# Redesigning a nanobody against flagellar FliJ

The target was the flagellar protein FliJ from Alphaproteobacteria.

Target sequence: MTKPRDIFQRLALREKMTVMARAETIRTLDDEHKKISNIGDKLTEMADNTRPHPGLTSMMSLRAAQHYGGKISEQLKVIEQRMSFLEDEINEERFTLGTALNRQNRAEEKSRQYQLTKREEKQEKAETDIPRAHHPKG

Starting nanobody, numbered sequentially along the chain: DVQLVESGGGVVQPGGSLRLSCVASGYTFGINRMGWYRQAPGKEREKVAHINIWGETAYADSAKGRFTISRDESKNTVYLQMNSLRPEDTAAYYCRAANRVGFRIYWGQGTLVTVSS

Backbone model:
Amino acid sequence: MTKPRDIFQRLALREKMTVMARAETIRTLDDEHKKISNIGDKLTEMADNTRPHPGLTSMMSLRAAQHYGGKISEQLKVIEQRMSFLEDEINEERFTLGTALNRQNRAEEKSRQYQLTKREEKQEKAETDIPRAHHPKG
Amino acid sequence: DVQLVESGGGVVQPGGSLRLSCVASGYTFGINRMGWYRQAPGKEREKVAHINIWGETAYADSAKGRFTISRDESKNTVYLQMNSLRPEDTAAYYCRAANRVGFRIYWGQGTLVTVSS
Repeated sequence: MTKPRDIFQRLALREKMTVMARAETIRTLDDEHKKISNIGDKLTEMADNTRPHPGLTSMMSLRAAQHYGGKISEQLKVIEQRMSFLEDEINEERFTLGTALNRQNRAEEKSRQYQLTKREEKQEKAETDIPRAHHPKG
Repeated sequence: DVQLVESGGGVVQPGGSLRLSCVASGYTFGINRMGWYRQAPGKEREKVAHINIWGETAYADSAKGRFTISRDESKNTVYLQMNSLRPEDTAAYYCRAANRVGFRIYWGQGTLVTVSS
């Protein structure tokens, strides 16, 4: 490869890699958000189905039933915080992706302009050298 | 359990430059993104820029081409180089960090930037 520099093409490739990495991270965060949401749904069902669960009657006491509900409520707060954090992280990753995509598009346009200018220079030179050149390349 | 301290604000003439710094301290393990937001009087807080642990940056449209965010990992410090400042850049600037350990978002107390003749 002997071309001196299409630095815009190299920049576009770098930004493309960022876009791909951010998209994969977003997919992973969305999957984690769905898993946490499912856990939250299960805990909400447990709280709604009245405490204590009938299959645990041999371990039940009035005090245990009250503490069980309190522990579910504490876990739901943790889950809500984690879901809110993941939503914010997803939004931040989307912002990074959008910026990288814009940079990629701009670099690709500049690369296209550079290559058109280079082709015009080559065509002009070939027309100037016509008297002896009949096979500029094979 | 994480504290963010901003510095570098001040009064500058239009066209001038300022460099803001944000130092994170405390339990910083798990911080993967830090950034800057700003709030002008009477307006909502808005994103300016952020940088992640891989050095990937993102900028709001109002900051593109004039502001540069950077990070010094050895000092848990993020910088915002602000060039070609305009009166509309006048705002309180806030550092923000997201920590994956504990799933917490932290804000600094802010540093004031005033761009005036």

Every structure and outcome here came from a computer prediction, and none was measured in the lab.

1. Arg33Ile likely made the binder far looser than the starting design. The binder's Arg33, in CDR1, had formed salt bridges with target Glu89 and Glu93 and rested against target Glu92. With isoleucine there, the model found no reliable pose, which suggested that this acidic patch needed a positive partner. Arg33 stayed.

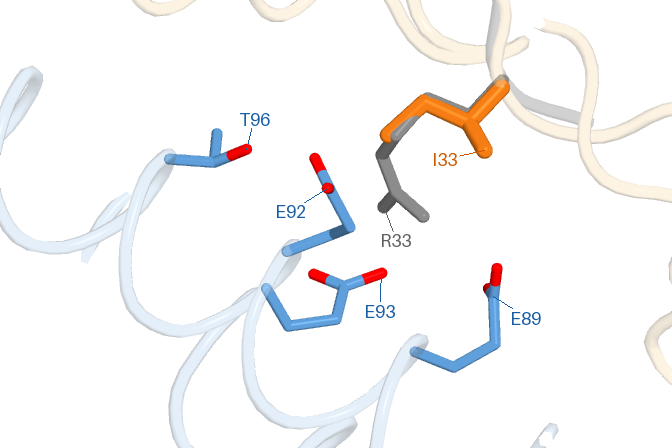
Arg33Ile laid onto the earlier pose near target Glu89, Glu92 and Glu93, with the old side chain gray, the new one orange and target residues blue. In every panel, a dashed line is a polar contact in that particular model; the discussion ignores those that don't recur across predictions.

2. Phe103Trp was a predicted improvement and became the working design. Both versions of this CDR3 residue lay against target Arg82 and Phe85 and made a backbone hydrogen bond to target Gln81. The partners were unchanged, although the larger ring may have covered them more fully.

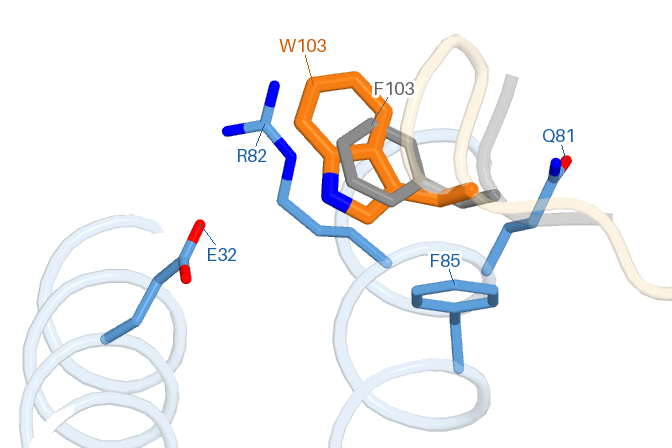
Phe103Trp with target Glu32, Gln81, Arg82 and Phe85.

3. His50Asn + Tyr59Gly likely enhanced binding, according to the model, and both CDR2 changes were kept. Asn50 retained histidine's hydrogen bond to target Glu92 but gave up the one to target Thr96. Tyr59 had only grazed FliJ, whereas Gly59 made a backbone hydrogen bond to target Thr99, perhaps because losing the ring let the strand approach. Other contacts shifted too, with the binder's Arg96 leaving target Asp88, and neither change could be credited alone.

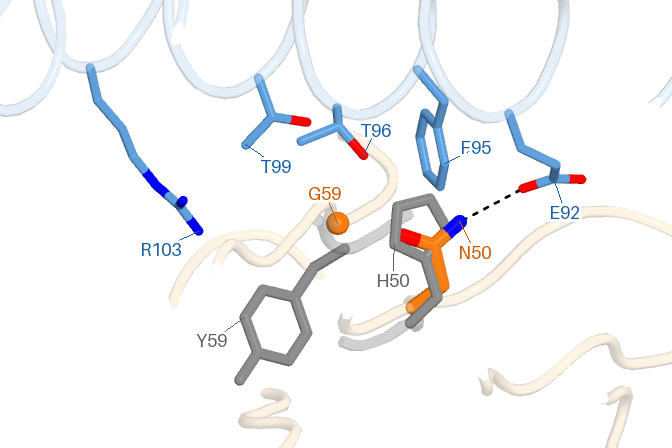
His50Asn + Tyr59Gly with target Glu92, Phe95, Thr96 and Thr99.

4. With Glu56Leu + Arg96Gly introduced, binding was expected to weaken sharply. Glu56 in CDR2 had paired with target Arg22, and Arg96 in CDR3 with target Glu89 and Glu92. Removing both charges left no dependable model of the complex. The lost salt bridges were a plausible cause, though their shares could not be separated, and the pair was dropped.

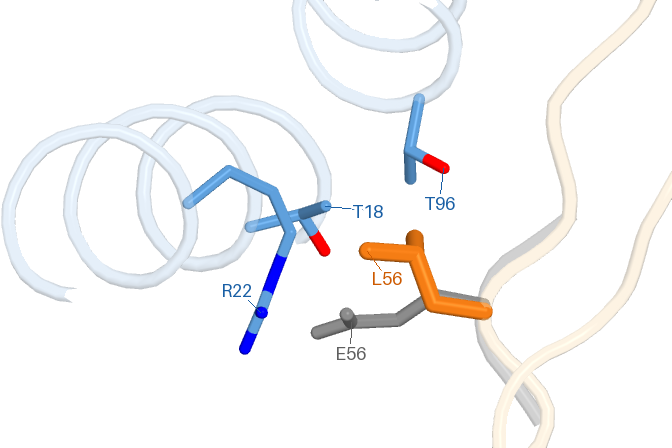
Glu56Leu laid onto the earlier pose near target Thr18, Arg22 and Thr96.

5. Versus the working design, Gly59Arg + Arg96Lys was predicted to be an equally good binder. Arg59 kept the backbone bond to target Thr99 but brought a positive charge near target Arg103. Lys96 still bridged two target acids, now Asp88 and Glu92, suggesting that either positive side chain could serve. Neither change was adopted.

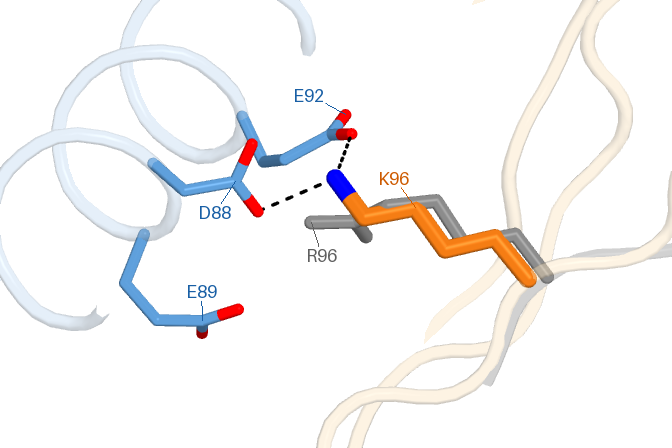
Arg96Lys with target Asp88, Glu89 and Glu92.

6. Arg100Pro + Ile105Leu gave a much looser binder in the prediction and was discarded. Both CDR3 positions still touched target Phe85, and Leu105 still reached target Asp88, so their own contacts did not explain the drop. Proline may have strained the loop, or leucine may have fitted less well.

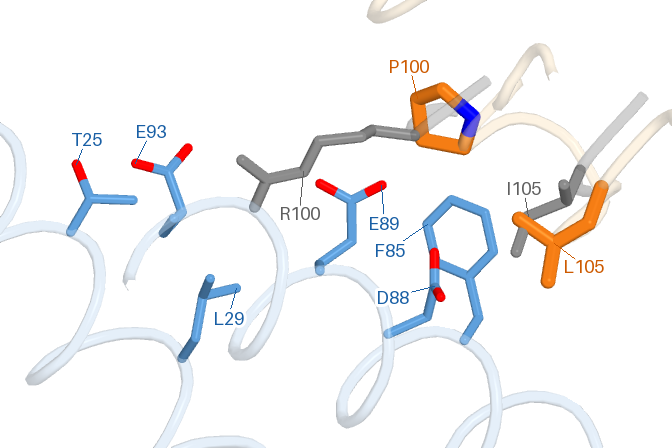
Arg100Pro + Ile105Leu with target Phe85, Asp88, Glu89 and Glu93.

7. Arg104Ser brought no predicted change from the working design. Arginine and serine alike only brushed target Phe85, so this CDR3 side chain seemed to contribute little directly. Arg104 remained.

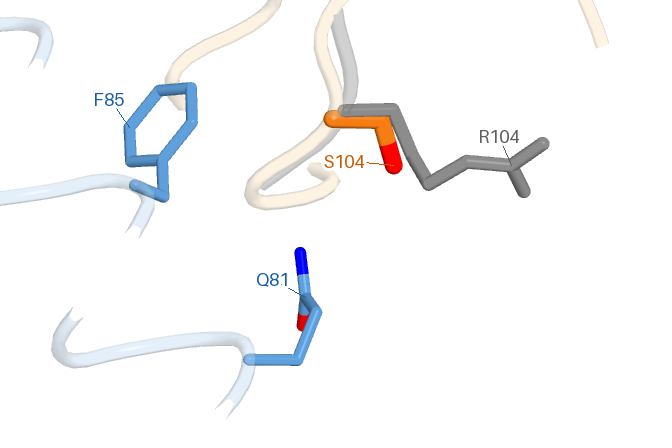
Arg104Ser with target Gln81 and Phe85.

8. Glu56Asp likely diminished binding, by the model's account, and was not kept. Aspartate preserved both the contact with target Thr18 and the salt bridge to target Arg22, so no lost partner accounted for the result. Being one carbon shorter, it may have reached them with poorer geometry.

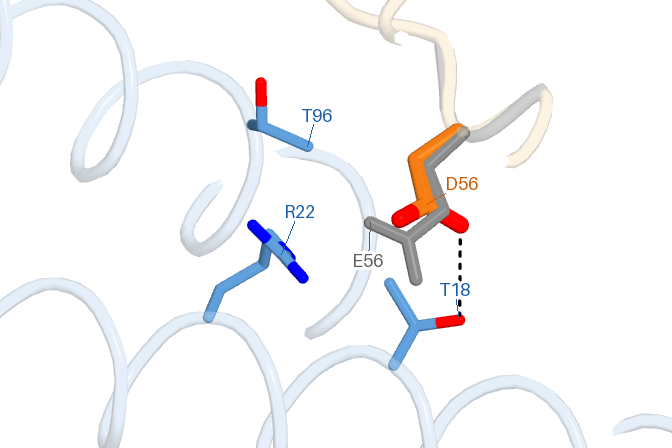
Glu56Asp with target Thr18, Arg22 and Thr96.

9. Introducing Ala58Asp + Arg100Phe was predicted to weaken binding. In CDR2, the small Ala58 had sat against target Phe95 and Thr96. Asp58 added a hydrogen bond to that threonine but placed a negative charge near target Glu92. Phe100 touched target Phe85 and Glu89 but took a positive charge away from this acidic surface. Either shift in charge could have hurt, and both changes were set aside.

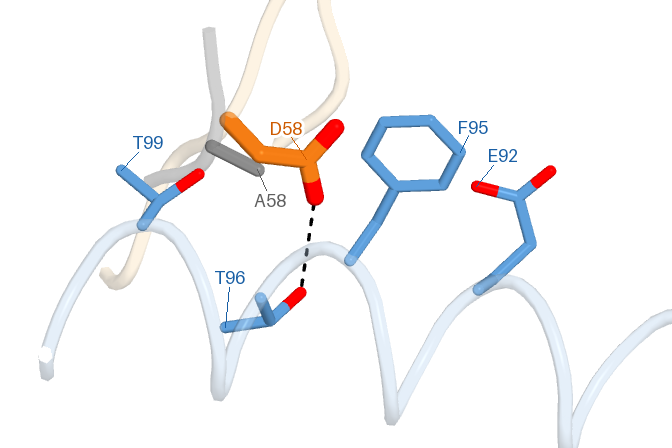
Ala58Asp with target Glu92, Phe95, Thr96 and Thr99.

10. Next to the working design, Ala58Ser + Arg104Glu was modelled as by far the weaker binder. Ser58 gained a hydrogen bond to target Glu92, while Glu104 stayed at the fringe by target Phe85. Elsewhere, the binder's Arg33 lost target Glu93 and Thr96 and picked up Glu89. That rearrangement or the charge reversal near an acidic helix might have been responsible. Neither change was carried forward.

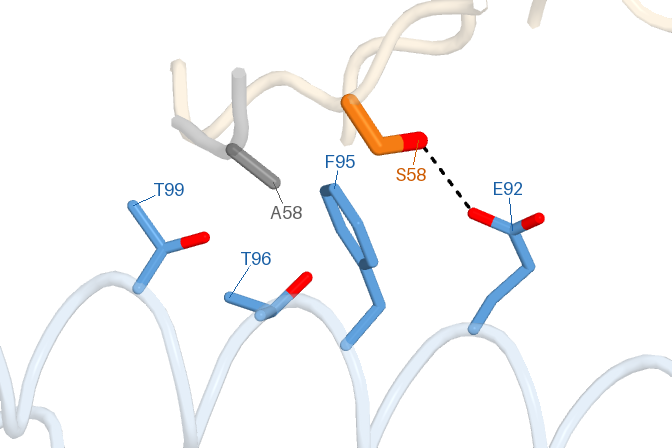
Ala58Ser with target Glu92, Phe95, Thr96 and Thr99.

11. Trp103Phe, a return to the original residue, was computed to be on par with the working design. By now Trp103 touched target Glu32 and Leu86 as well as Arg82 and Phe85. Phenylalanine kept the latter two and the backbone bond to target Gln81. The contacts did not explain why tryptophan's earlier advantage failed to show in this background. Trp103 stayed.

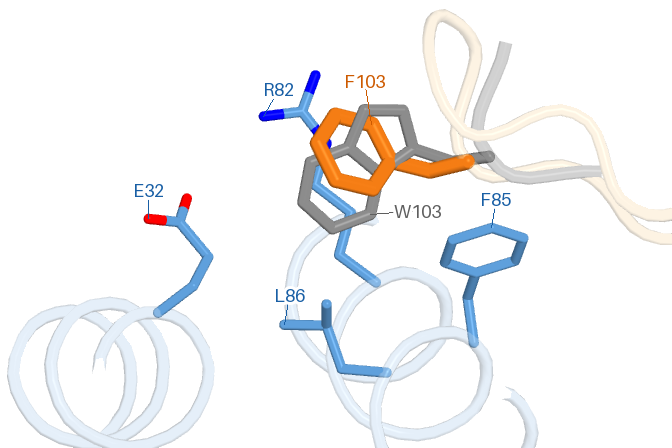
Trp103Phe with target Glu32, Arg82, Phe85 and Leu86.

12. Gly59Ser made no appreciable difference to predicted binding and was not adopted. The hydrogen bond to target Thr99 survived, as it had with arginine, consistent with a contact made through the backbone.

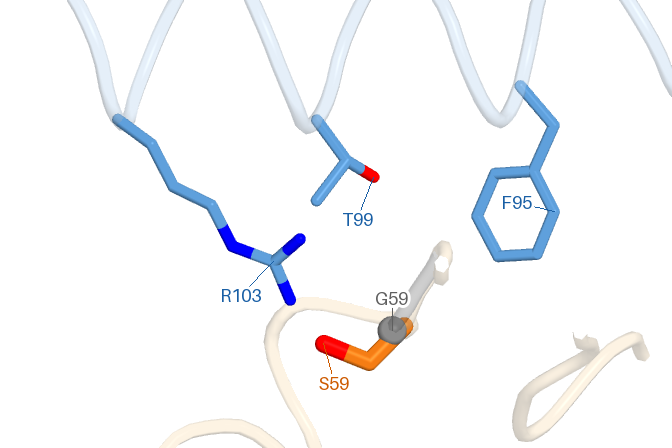
Gly59Ser with target Phe95, Thr99 and Arg103.

13. Ile105Val likely had no effect on binding, the model indicated. The smaller valine lost touch with target Asp88 but still leaned on target Phe85, apparently the more useful partner for a hydrophobic side chain. Ile105 was retained.

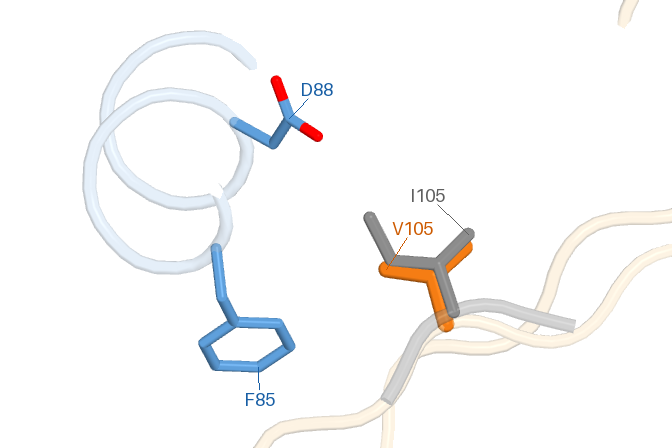
Ile105Val with target Phe85 and Asp88.

14. With Trp103Leu in the binder, binding was expected to fall steeply. Tryptophan had spread across target Glu32, Arg82, Phe85 and Leu86, whereas the leucine variant could not be placed with confidence and was rejected. Since phenylalanine had been tolerated, the site appeared to need a broad aromatic face, which leucine lacks.

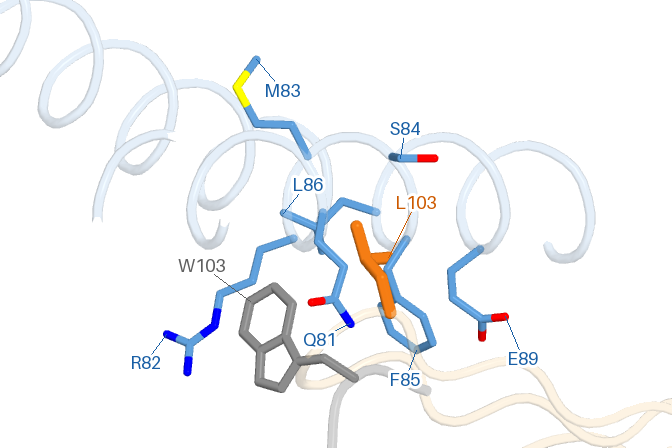
Trp103Leu laid onto the earlier pose near target Gln81, Arg82, Phe85 and Leu86.

15. Versus the working design, Gly59Gln + Gly102Asp was predicted to be the stronger binder, and it took over. Gln59 kept the backbone bond to target Thr99. In CDR3, Gly102 had lacked a steady partner, and Asp102 only skimmed target Gln81. The new contacts lay elsewhere: the binder's Asn32 and Arg33 engaged target Glu89, and its Ala98 met target Phe85. Replacing two flexible glycines may have steadied the backbone, but neither change was tested alone.

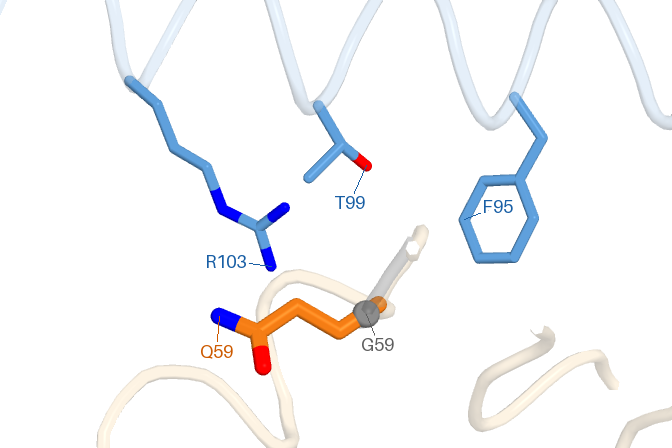
Gly59Gln with target Phe95, Thr99 and Arg103.

16. Arg96Thr left the binder looser in the prediction and was dropped. Arginine had bridged target Glu89 and Glu92, while the short, neutral threonine made no lasting contact. The binder's Arg100 gained salt bridges to target Glu89 and Glu93, but these apparently did not make up the loss.

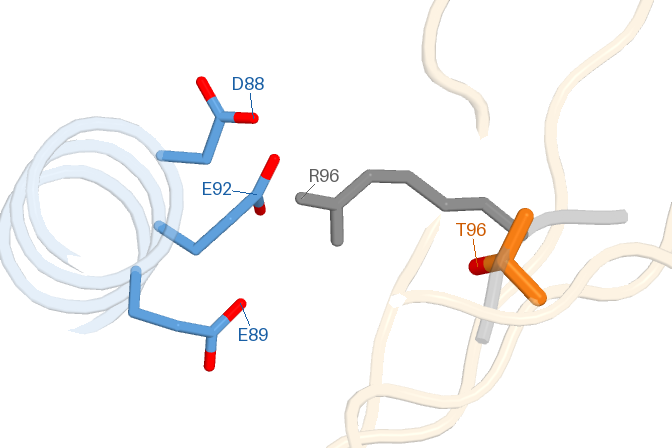
Arg96Thr with target Asp88, Glu89 and Glu92.

The best overall was design 15, carrying His50Asn + Tyr59Gln + Gly102Asp + Phe103Trp. It had a confidently modelled interface and was predicted to bind far better than the start.

Final sequence: DVQLVESGGGVVQPGGSLRLSCVASGYTFGINRMGWYRQAPGKEREKVANINIWGETAQADSAKGRFTISRDESKNTVYLQMNSLRPEDTAAYYCRAANRVDWRIYWGQGTLVTVSS

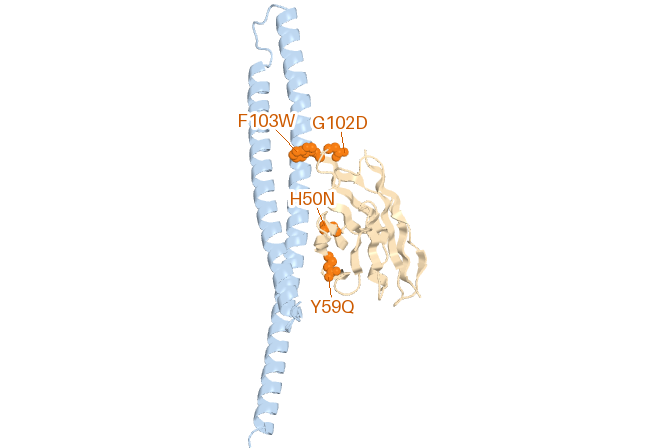
The final complex, with FliJ pale blue, the binder pale orange and side chains that differ from the start as orange spheres.

The predictions favored a binder that met FliJ's acidic helical patch, Glu89, Glu92 and Glu93, with long positive side chains. That meant arginine at binder position 33 and arginine, or probably lysine, at 96, with the binder's Tyr37, Lys47 and Asn50 also bonding to target Glu92. Around target Phe85, they favored an aromatic ring at binder position 103, supported by isoleucine or valine at 105. Opposite target Arg22, glutamate suited position 56 better than aspartate. Position 59 held target Thr99 through its backbone and accepted several side chains.

The changes to avoid, on these predictions, were removing the charge at binder position 33 or 96, losing the ring at 103 and shortening Glu56. Ala58 and Arg100 seemed safest left alone, and glutamate at 104 and leucine at 105 were suspect, although that evidence came only from paired changes.